Antibody mutations against cystatin-B

The antibody covers one face of cystatin-B, a cysteine protease inhibitor, here from a bony fish (Clupeocephala). That surface takes in a helix with both charged and greasy side chains, the neighbouring strands, and a loop containing proline and glycine.

The target sequence is: MLCGGTSQAKEADQEIQQLCDSMKPHAEQKAGKTYDVFTARSYKTQVVAGTNYFIKVHVGGDDHVHLRVHKQLPCNGGETSLSAMQQSKTHHDPIEFF

The starting antibody Fv is: VH: QVQLVQSGAEVKKPGASVKVSCKASGYTFSSLSISWVRQAPGQGLEWMGVIDHGGYTAYAQKLQGRVTMTTDTSTSTAYMELRSLRSDDTAVYYCARELIINLGVWGQGTTVTVSS VL: DIQMTQSPSSLSASVGDRVTITCRASEDVSFELSWYQQKPGKAPKLLIYAASNLQTGVPSRFSGSGSGTDFTLTISSLQPEDFATYYCQQLYRGTTFGQGTKLEIK

Co-folded model of the target and the binder:
Amino acid sequence: MLCGGTSQAKEADQEIQQLCDSMKPHAEQKAGKTYDVFTARSYKTQVVAGTNYFIKVHVGGDDHVHLRVHKQLPCNGGETSLSAMQQSKTHHDPIEFF
Amino acid sequence: QVQLVQSGAEVKKPGASVKVSCKASGYTFSSLSISWVRQAPGQGLEWMGVIDHGGYTAYAQKLQGRVTMTTDTSTSTAYMELRSLRSDDTAVYYCARELIINLGVWGQGTTVTVSS
Amino acid sequence: DIQMTQSPSSLSASVGDRVTITCRASEDVSFELSWYQQKPGKAPKLLIYAASNLQTGVPSRFSGSGSGTDFTLTISSLQPEDFATYYCQQLYRGTTFGQGTKLEIK
């Protein structure tokens, strides 16, 4: 996705961090471990029926995870879920759609 | 710093409509999801509905057919219109920014009095 | 709609007391539960998001716990300024507030 500036990751803000905090228990379950550090760094969005958030989360040292979080449209209930997760990422690994 | 500033108090007769505005400042409007919550005198908080940053809405079932929520991106303003007003619509109406999983920023409230 | 039931509806406590307020959802709402404080004549203020996360600027004497259907707000050492009404809110599917808990200081 290299055709223009619209594909650049955005810096995480308070809203994205709070979303990550709500997903943290689910991420820990998928990873089979607990995270003492769970700091959102950057994210991309993808319009689907709702929104997919692809979020780079720092989990200590140079270790990162990428989360895919789905938010439904309001008319469909507005539910939020952790739909996929990639582990063993570094701060240099770009956010890709998965 | 995000602020939500609402329009002033309204006095209406039964059967009329009211449209309350909620102007956002301190961030881009494209990230704006706004919930509307009302509180009748001496009562608890009642969620009315939400409009997300894409213009999609959901309304409380009890208000379906009487409420419309809209946005104007050029003025960074959200609107809530309640039609066919009844005396039990007398309340303070709040807008609140929906931060995906919470209502993190609230407007100051708009008192709407419906009296015959 | 998901119903949110708070207990108690009101309580009185003394400065320094540990206060516990509960919120029960009619369906599993995962961790999508927030707590708000409202003082008379003011808009509600977010205290806790995602069941247990303290909002920035909220004193550490406030804490939240729970998941699924049963949630608790705790004030570890009550202060005079904590005199308010407290609401839980689910944002899992649509949104629903609890009926509120009025906290009075003896």

Numbering runs sequentially along each chain, without an antibody numbering scheme. Every structure and binding outcome here is computed, and none is measured. The starting antibody is the first running best.

1. I'm deciding whether to order the design with light-chain tyrosine 92 to aspartate: does it bind better or worse than the running best? Worse; predicted binding drops. The tyrosine packs against target Glu79, whereas aspartate puts a negative charge beside it. Repulsion and lost packing probably outweigh a new salt bridge between heavy-chain Glu98 and target Lys71.

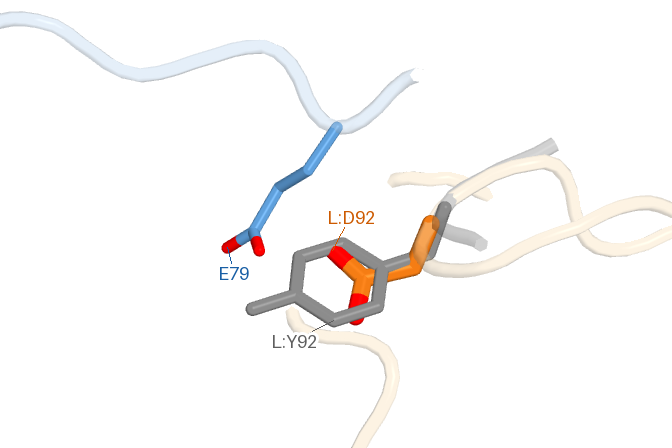
Light-chain tyrosine 92 to aspartate near target Glu79, with the old side chain gray, the new one orange and target residues blue. Throughout, dashed lines are the polar contacts of just the one model drawn; the text goes by what most predictions agree on, which may be fewer bonds.

2. Does the design with heavy-chain tyrosine 56 to aspartate, light-chain tyrosine 49 to lysine and light-chain glycine 94 to proline hold the target more tightly? Seemingly not; its predicted grip loosens sharply. No reliable bound arrangement emerges. Originally, Tyr56 rests on target Leu73 and Pro74, Tyr49 meets target Gln18 and Asp21, and Gly94 hydrogen-bonds to target Gly77, backbone to backbone. Losing either ring or stiffening the backbone with proline could be responsible.

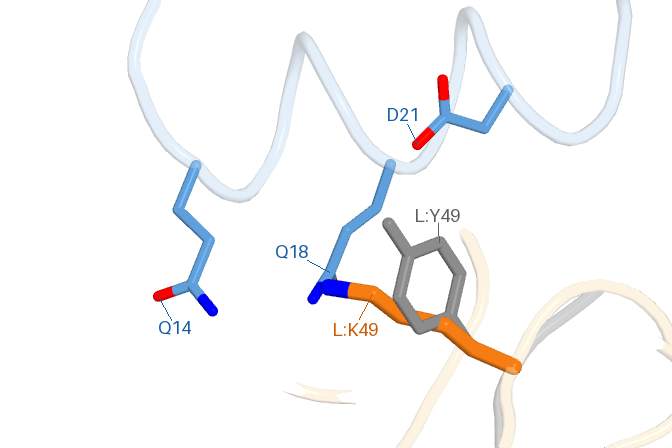
Light-chain tyrosine 49 to lysine, overlaid on the earlier pose, with target Gln14, Gln18 and Asp21.

3. How does light-chain asparagine 53 to tyrosine compare with the running best in affinity? It is predicted to outperform it, and takes its place. Both side chains lie against Asp21 on the target helix. The broader ring may cover that surface better, though the contacts alone do not explain the gain.

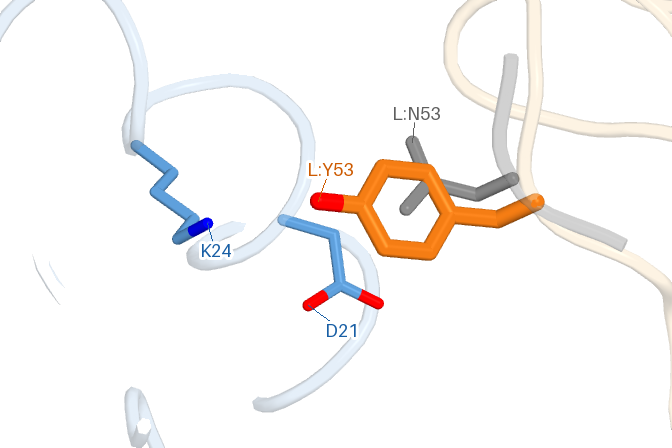
Light-chain asparagine 53 to tyrosine, with target Asp21 and Lys24.

4. Would the antibody bind better or worse after heavy-chain tyrosine 56 to threonine, heavy-chain leucine 99 to aspartate and light-chain tyrosine 92 to phenylalanine? Far worse, by prediction. Threonine keeps target Pro74 but no longer reaches Leu73, while phenylalanine still packs on target Glu79. Asp99 brings a like charge against target Glu15, a plausible cost that cannot be separated from the others.

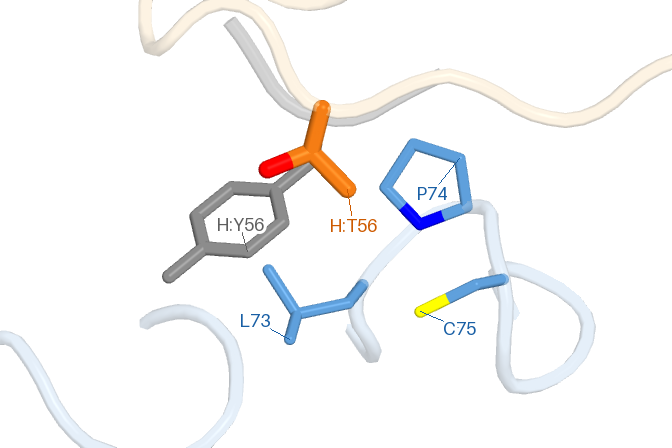
Heavy-chain tyrosine 56 to threonine, with target Leu73, Pro74 and Cys75.

5. What is the verdict on heavy-chain isoleucine 100 to phenylalanine, light-chain phenylalanine 31 to asparagine and light-chain tyrosine 49 to leucine: help, hindrance or neither? A large predicted hindrance. The complex has no dependable placement. Ile100 normally nestles among target Glu15, Leu19, Tyr53 and Lys71, where a ring may not fit. Phe31's packing on target Pro25 and Tyr49's hydrogen bond to target Asp21 are also at stake.

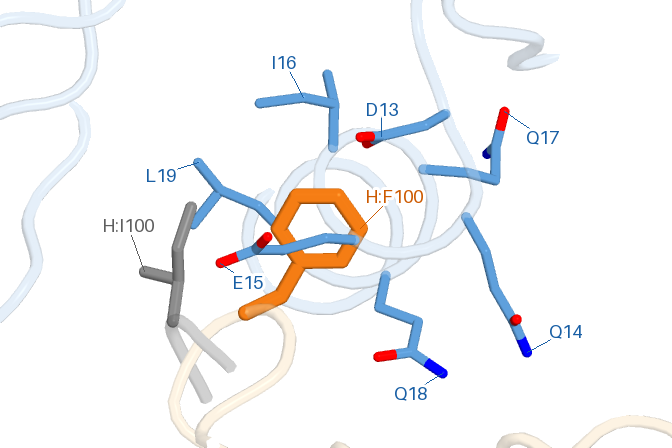
Heavy-chain isoleucine 100 to phenylalanine, overlaid on the earlier pose, with target residues Asp13 through Leu19.

6. Does the design with heavy-chain tyrosine 56 to histidine, heavy-chain leucine 99 to alanine and light-chain glutamate 32 to isoleucine bind better or worse? Better; predicted binding improves, making this the running best. Histidine keeps a ring on target Leu73 and Pro74, alanine still touches target Glu15, and position 32 still only grazes the target. Heavy-chain Glu98 gains a salt bridge to target Lys71 and heavy-chain Ile101 reaches target Thr80, while heavy-chain Ile100 loses its Glu15 contacts and Lys71 packing. The benefit may lie in this resettling of CDR-H3, the third heavy-chain binding loop.

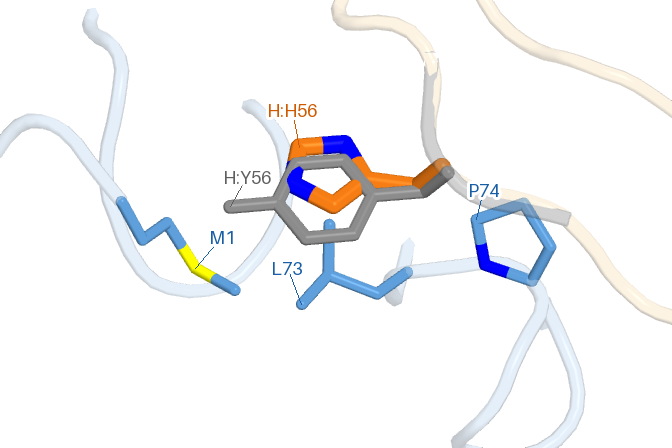
Heavy-chain tyrosine 56 to histidine, with target Met1, Leu73 and Pro74.

7. Do heavy-chain serine 31 to glutamate, light-chain serine 30 to aspartate and light-chain glycine 94 to histidine tighten the hold? Seemingly yes, by prediction, and all three are carried forward. Glu31 forms a salt bridge with target Lys10, where serine had no steady contact. Asp30 keeps the hydrogen bond to target His26 and adds packing. His94 retains the backbone bond to target Gly77, packs against it, and hydrogen-bonds to the backbone of target Pro74. Any of these additions could contribute.

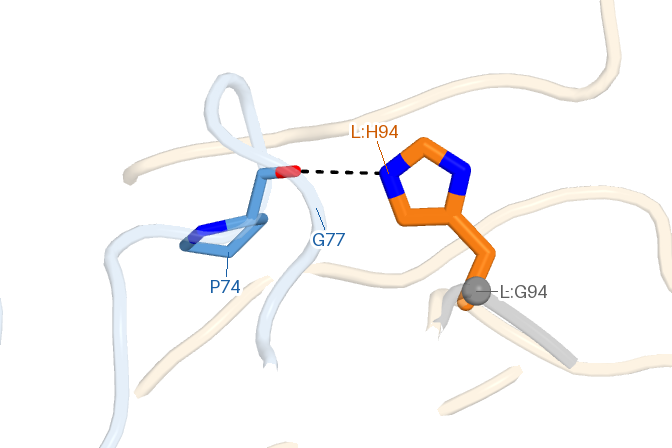
Light-chain glycine 94 to histidine, with target Pro74 and Gly77.

8. How does affinity compare after heavy-chain threonine 57 to tyrosine, light-chain leucine 91 to tyrosine and light-chain arginine 93 to lysine? It is expected to fall far short of the running best. Lysine preserves arginine's packing and its salt bridge to target Glu79, and both new tyrosines, like their predecessors, only skim the target. However, heavy-chain Ile101 leaves target Thr80 and light-chain Tyr92 loses a hydrogen bond to Glu79, suggesting indirect disruption.

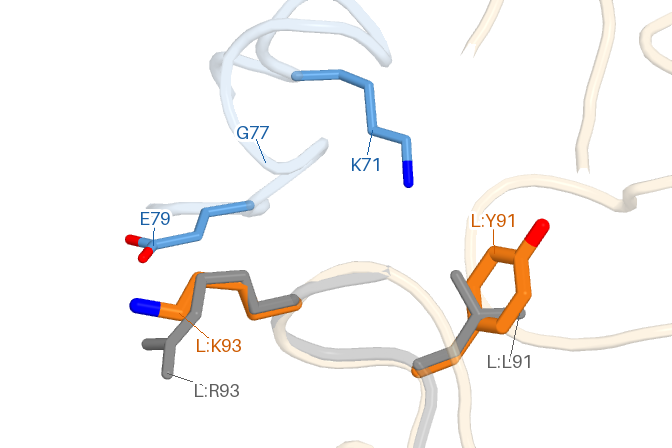
Light-chain arginine 93 to lysine and leucine 91 to tyrosine, with target Lys71, Gly77 and Glu79.

9. Would binding be better or worse after heavy-chain arginine 97 to asparagine, light-chain threonine 56 to asparagine and light-chain leucine 91 to tyrosine? Worse, the prediction says. Arginine's salt bridge to target Glu15 becomes a hydrogen bond from a neutral side chain, while the light-chain positions stay marginal. Heavy-chain Ile101 again leaves target Thr80, and new contacts with target Gln14 and Glu15 apparently fail to compensate.

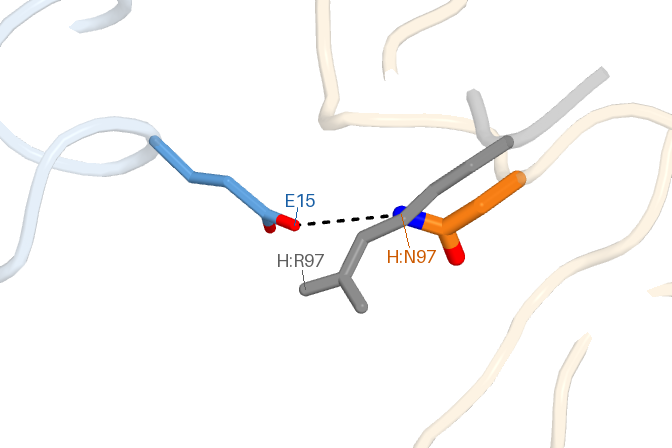
Heavy-chain arginine 97 to asparagine, with target Glu15.

10. Are heavy-chain threonine 57 to valine, heavy-chain isoleucine 101 to leucine and light-chain leucine 91 to isoleucine a help or a hindrance? A major hindrance to predicted binding. Ile101 spans target Gln18, Leu19, Ser22 and Thr80, but leucine keeps only Leu19 and Ser22, so branching may matter. Position 57 stays peripheral, Ile91 loses a faint touch on target Lys71, and heavy-chain Glu98's salt bridge to that lysine disappears.

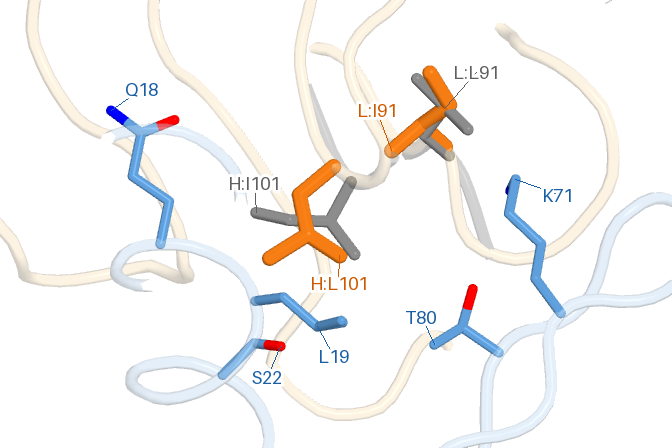
Heavy-chain isoleucine 101 to leucine and light-chain leucine 91 to isoleucine, with target Gln18, Leu19, Ser22, Lys71 and Thr80.

11. If I order the design with heavy-chain isoleucine 101 to tryptophan, should I expect better or worse binding? Much worse; predicted binding drops steeply. Tryptophan keeps target Leu19 and Thr80 but loses Gln18 and Ser22, and the salt bridge from heavy-chain Glu98 to target Lys71 breaks. This lone mutation suggests that the site rewards a fitted shape over greasy bulk.

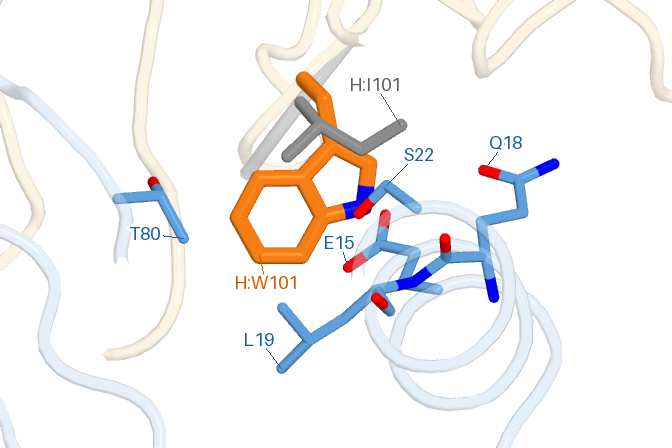
Heavy-chain isoleucine 101 to tryptophan, with target Glu15, Gln18, Leu19, Ser22 and Thr80.

12. Is the hold tighter with heavy-chain isoleucine 100 to valine, heavy-chain isoleucine 101 to leucine and light-chain tyrosine 92 to alanine? Seemingly not; the modelled grip loosens greatly. Valine keeps Ile100's contacts, but Leu101 misses target Gln18 and Ser22. Alanine gives up tyrosine's packing and hydrogen bond with target Glu79. The losses at these last two positions are the likelier causes.

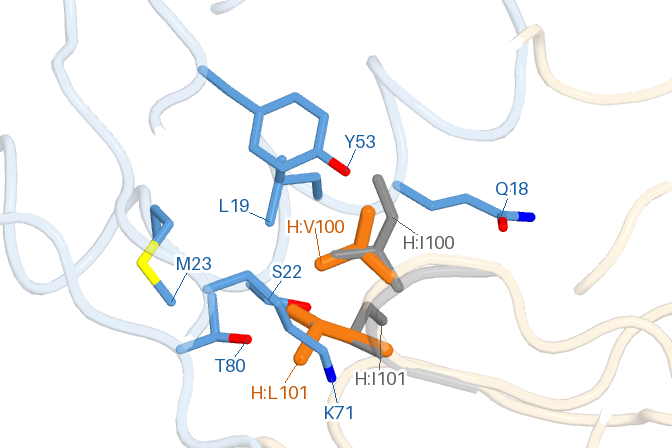
Heavy-chain isoleucines 100 to valine and 101 to leucine, with target Gln18, Leu19, Ser22, Tyr53, Lys71 and Thr80.

13. Where does affinity stand after heavy-chain isoleucine 100 to valine, heavy-chain asparagine 102 to tyrosine and light-chain isoleucine 32 to methionine? Well short of the running best, as computed. Valine keeps its partners, Tyr102 retains the hydrogen bond to target Gln18 and adds packing, and Met32 settles on target Ser22. Heavy-chain Ile101 loses Gln18, perhaps through crowding, but the contacts hardly explain so large a drop.

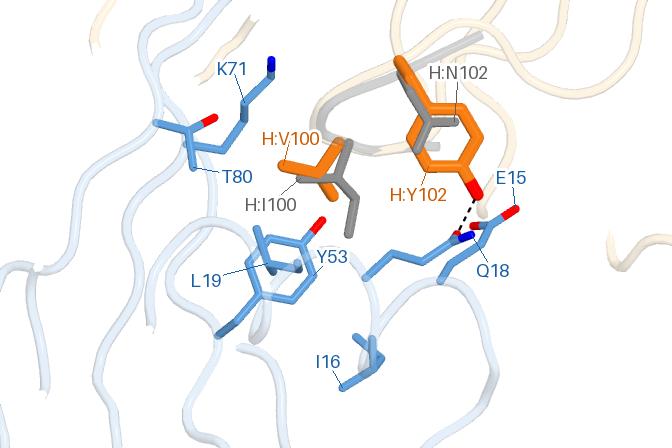
Heavy-chain isoleucine 100 to valine and asparagine 102 to tyrosine, with target Glu15, Gln18, Leu19, Tyr53 and Lys71.

14. Would the antibody bind better or worse after heavy-chain histidine 53 to phenylalanine? Neither; it is predicted to be similar. Histidine only brushes target Thr51 and phenylalanine makes no lasting contact, so little seems to be at stake. The running best keeps histidine.

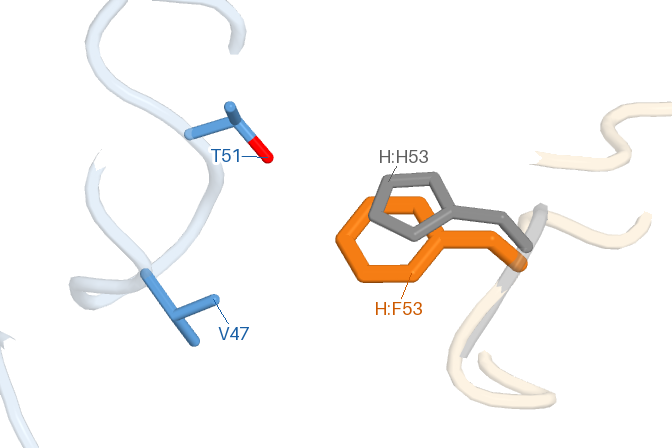
Heavy-chain histidine 53 to phenylalanine, with target Val47 and Thr51.

15. Is heavy-chain alanine 99 to leucine a help, a hindrance or neither? Neither, really, in the prediction, and alanine stays. Both pack on target Glu15. With leucine restored, heavy-chain Ile100 regains its Glu15 contacts, while heavy-chain Glu98 and Ile101 lose target Lys71 and Thr80 respectively. The trade looks even, so the similar resettling in design 6 may not explain that design's gain.

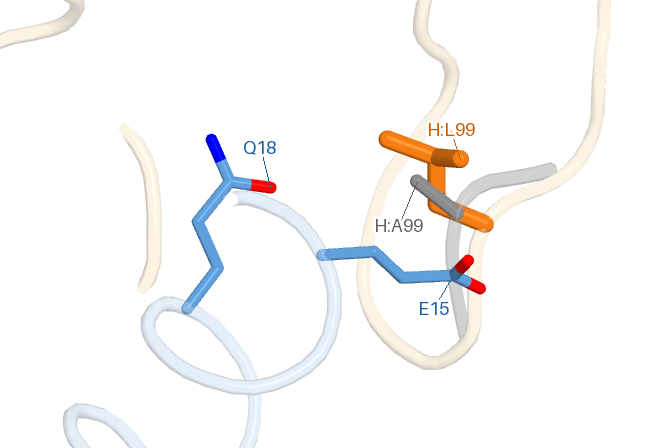
Heavy-chain alanine 99 to leucine, with target Glu15 and Gln18.

16. Does the design with light-chain alanine 50 to lysine bind better or worse? Far worse; predicted binding falls away. No convincing bound structure is found. Alanine sits directly against Ser22 on the target helix, probably leaving no room for a long, charged side chain.

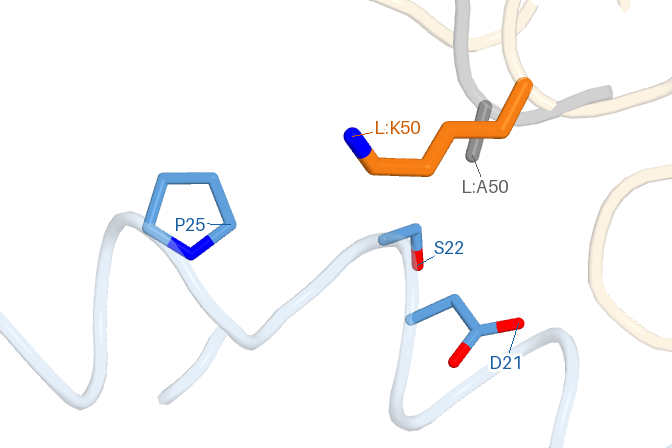
Light-chain alanine 50 to lysine, overlaid on the earlier pose, with target Asp21, Ser22 and Pro25.

17. Does light-chain leucine 91 to tyrosine, on its own, tighten the hold? Seemingly not; the predicted grip loosens. Either residue only grazes target Lys71, yet heavy-chain Ile101 loses target Gln18. Ile101 also loses a contact in designs 8 and 9, which share this mutation, so the ring may be nudging CDR-H3.

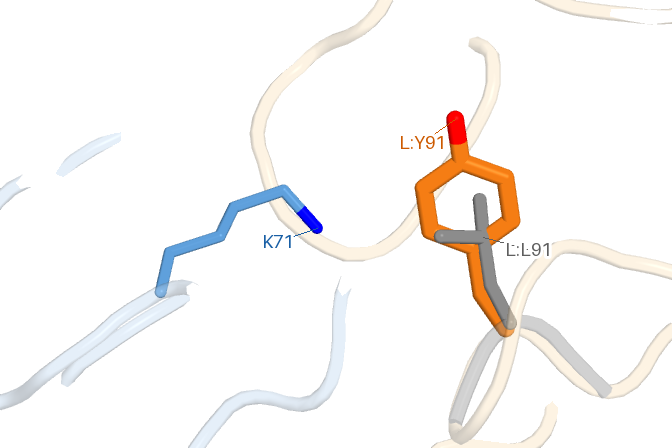
Light-chain leucine 91 to tyrosine, with target Lys71.

18. How does light-chain tyrosine 92 to leucine compare in affinity? It falls short of the running best, as modelled. Leucine still packs on target Glu79 but cannot hydrogen-bond to it, and light-chain Arg93 loses its packing on target Gly77. Tyrosine's ring and hydroxyl both plausibly help here.

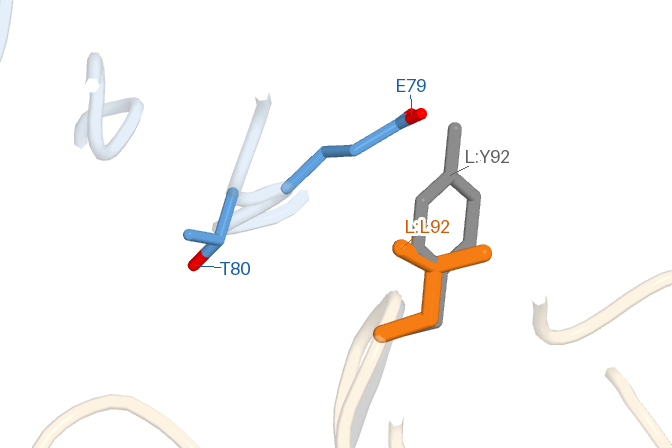
Light-chain tyrosine 92 to leucine, with target Glu79 and Thr80.

The best overall is design 7, which includes the mutations from designs 3 and 6 and is predicted to bind far better than the start.

Its sequence is: VH: QVQLVQSGAEVKKPGASVKVSCKASGYTFSELSISWVRQAPGQGLEWMGVIDHGGHTAYAQKLQGRVTMTTDTSTSTAYMELRSLRSDDTAVYYCAREAIINLGVWGQGTTVTVSS VL: DIQMTQSPSSLSASVGDRVTITCRASEDVDFILSWYQQKPGKAPKLLIYAASYLQTGVPSRFSGSGSGTDFTLTISSLQPEDFATYYCQQLYRHTTFGQGTKLEIK

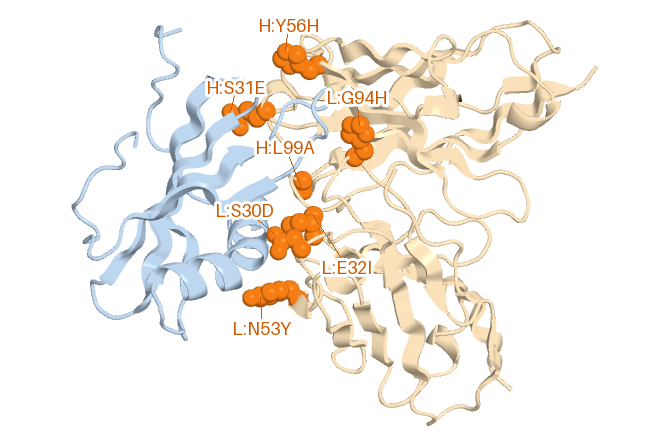
The final complex, with the target pale blue, the antibody pale orange and the side chains that differ from the start as orange spheres.

What does this target want from a binder? At the centre, the predictions favor isoleucines at heavy-chain 100 and 101, fitted around target Leu19. Along the helix, they favor a small residue at light-chain 50 and aromatic rings at light-chain 31, 49 and 53. Against the target loop, they favor a ring at heavy-chain 56, tyrosine at light-chain 92 and a residue that preserves the backbone bond at light-chain 94.

Charges in the favored design are complementary: heavy-chain Glu31, Arg97 and Glu98 meet target Lys10, Glu15 and Lys71 respectively, and light-chain Arg93 meets target Glu79, though none is tested alone. The predictions argue against acids beside target Glu15 or Glu79, and against extra bulk at heavy-chain 101, light-chain 50 or light-chain 91.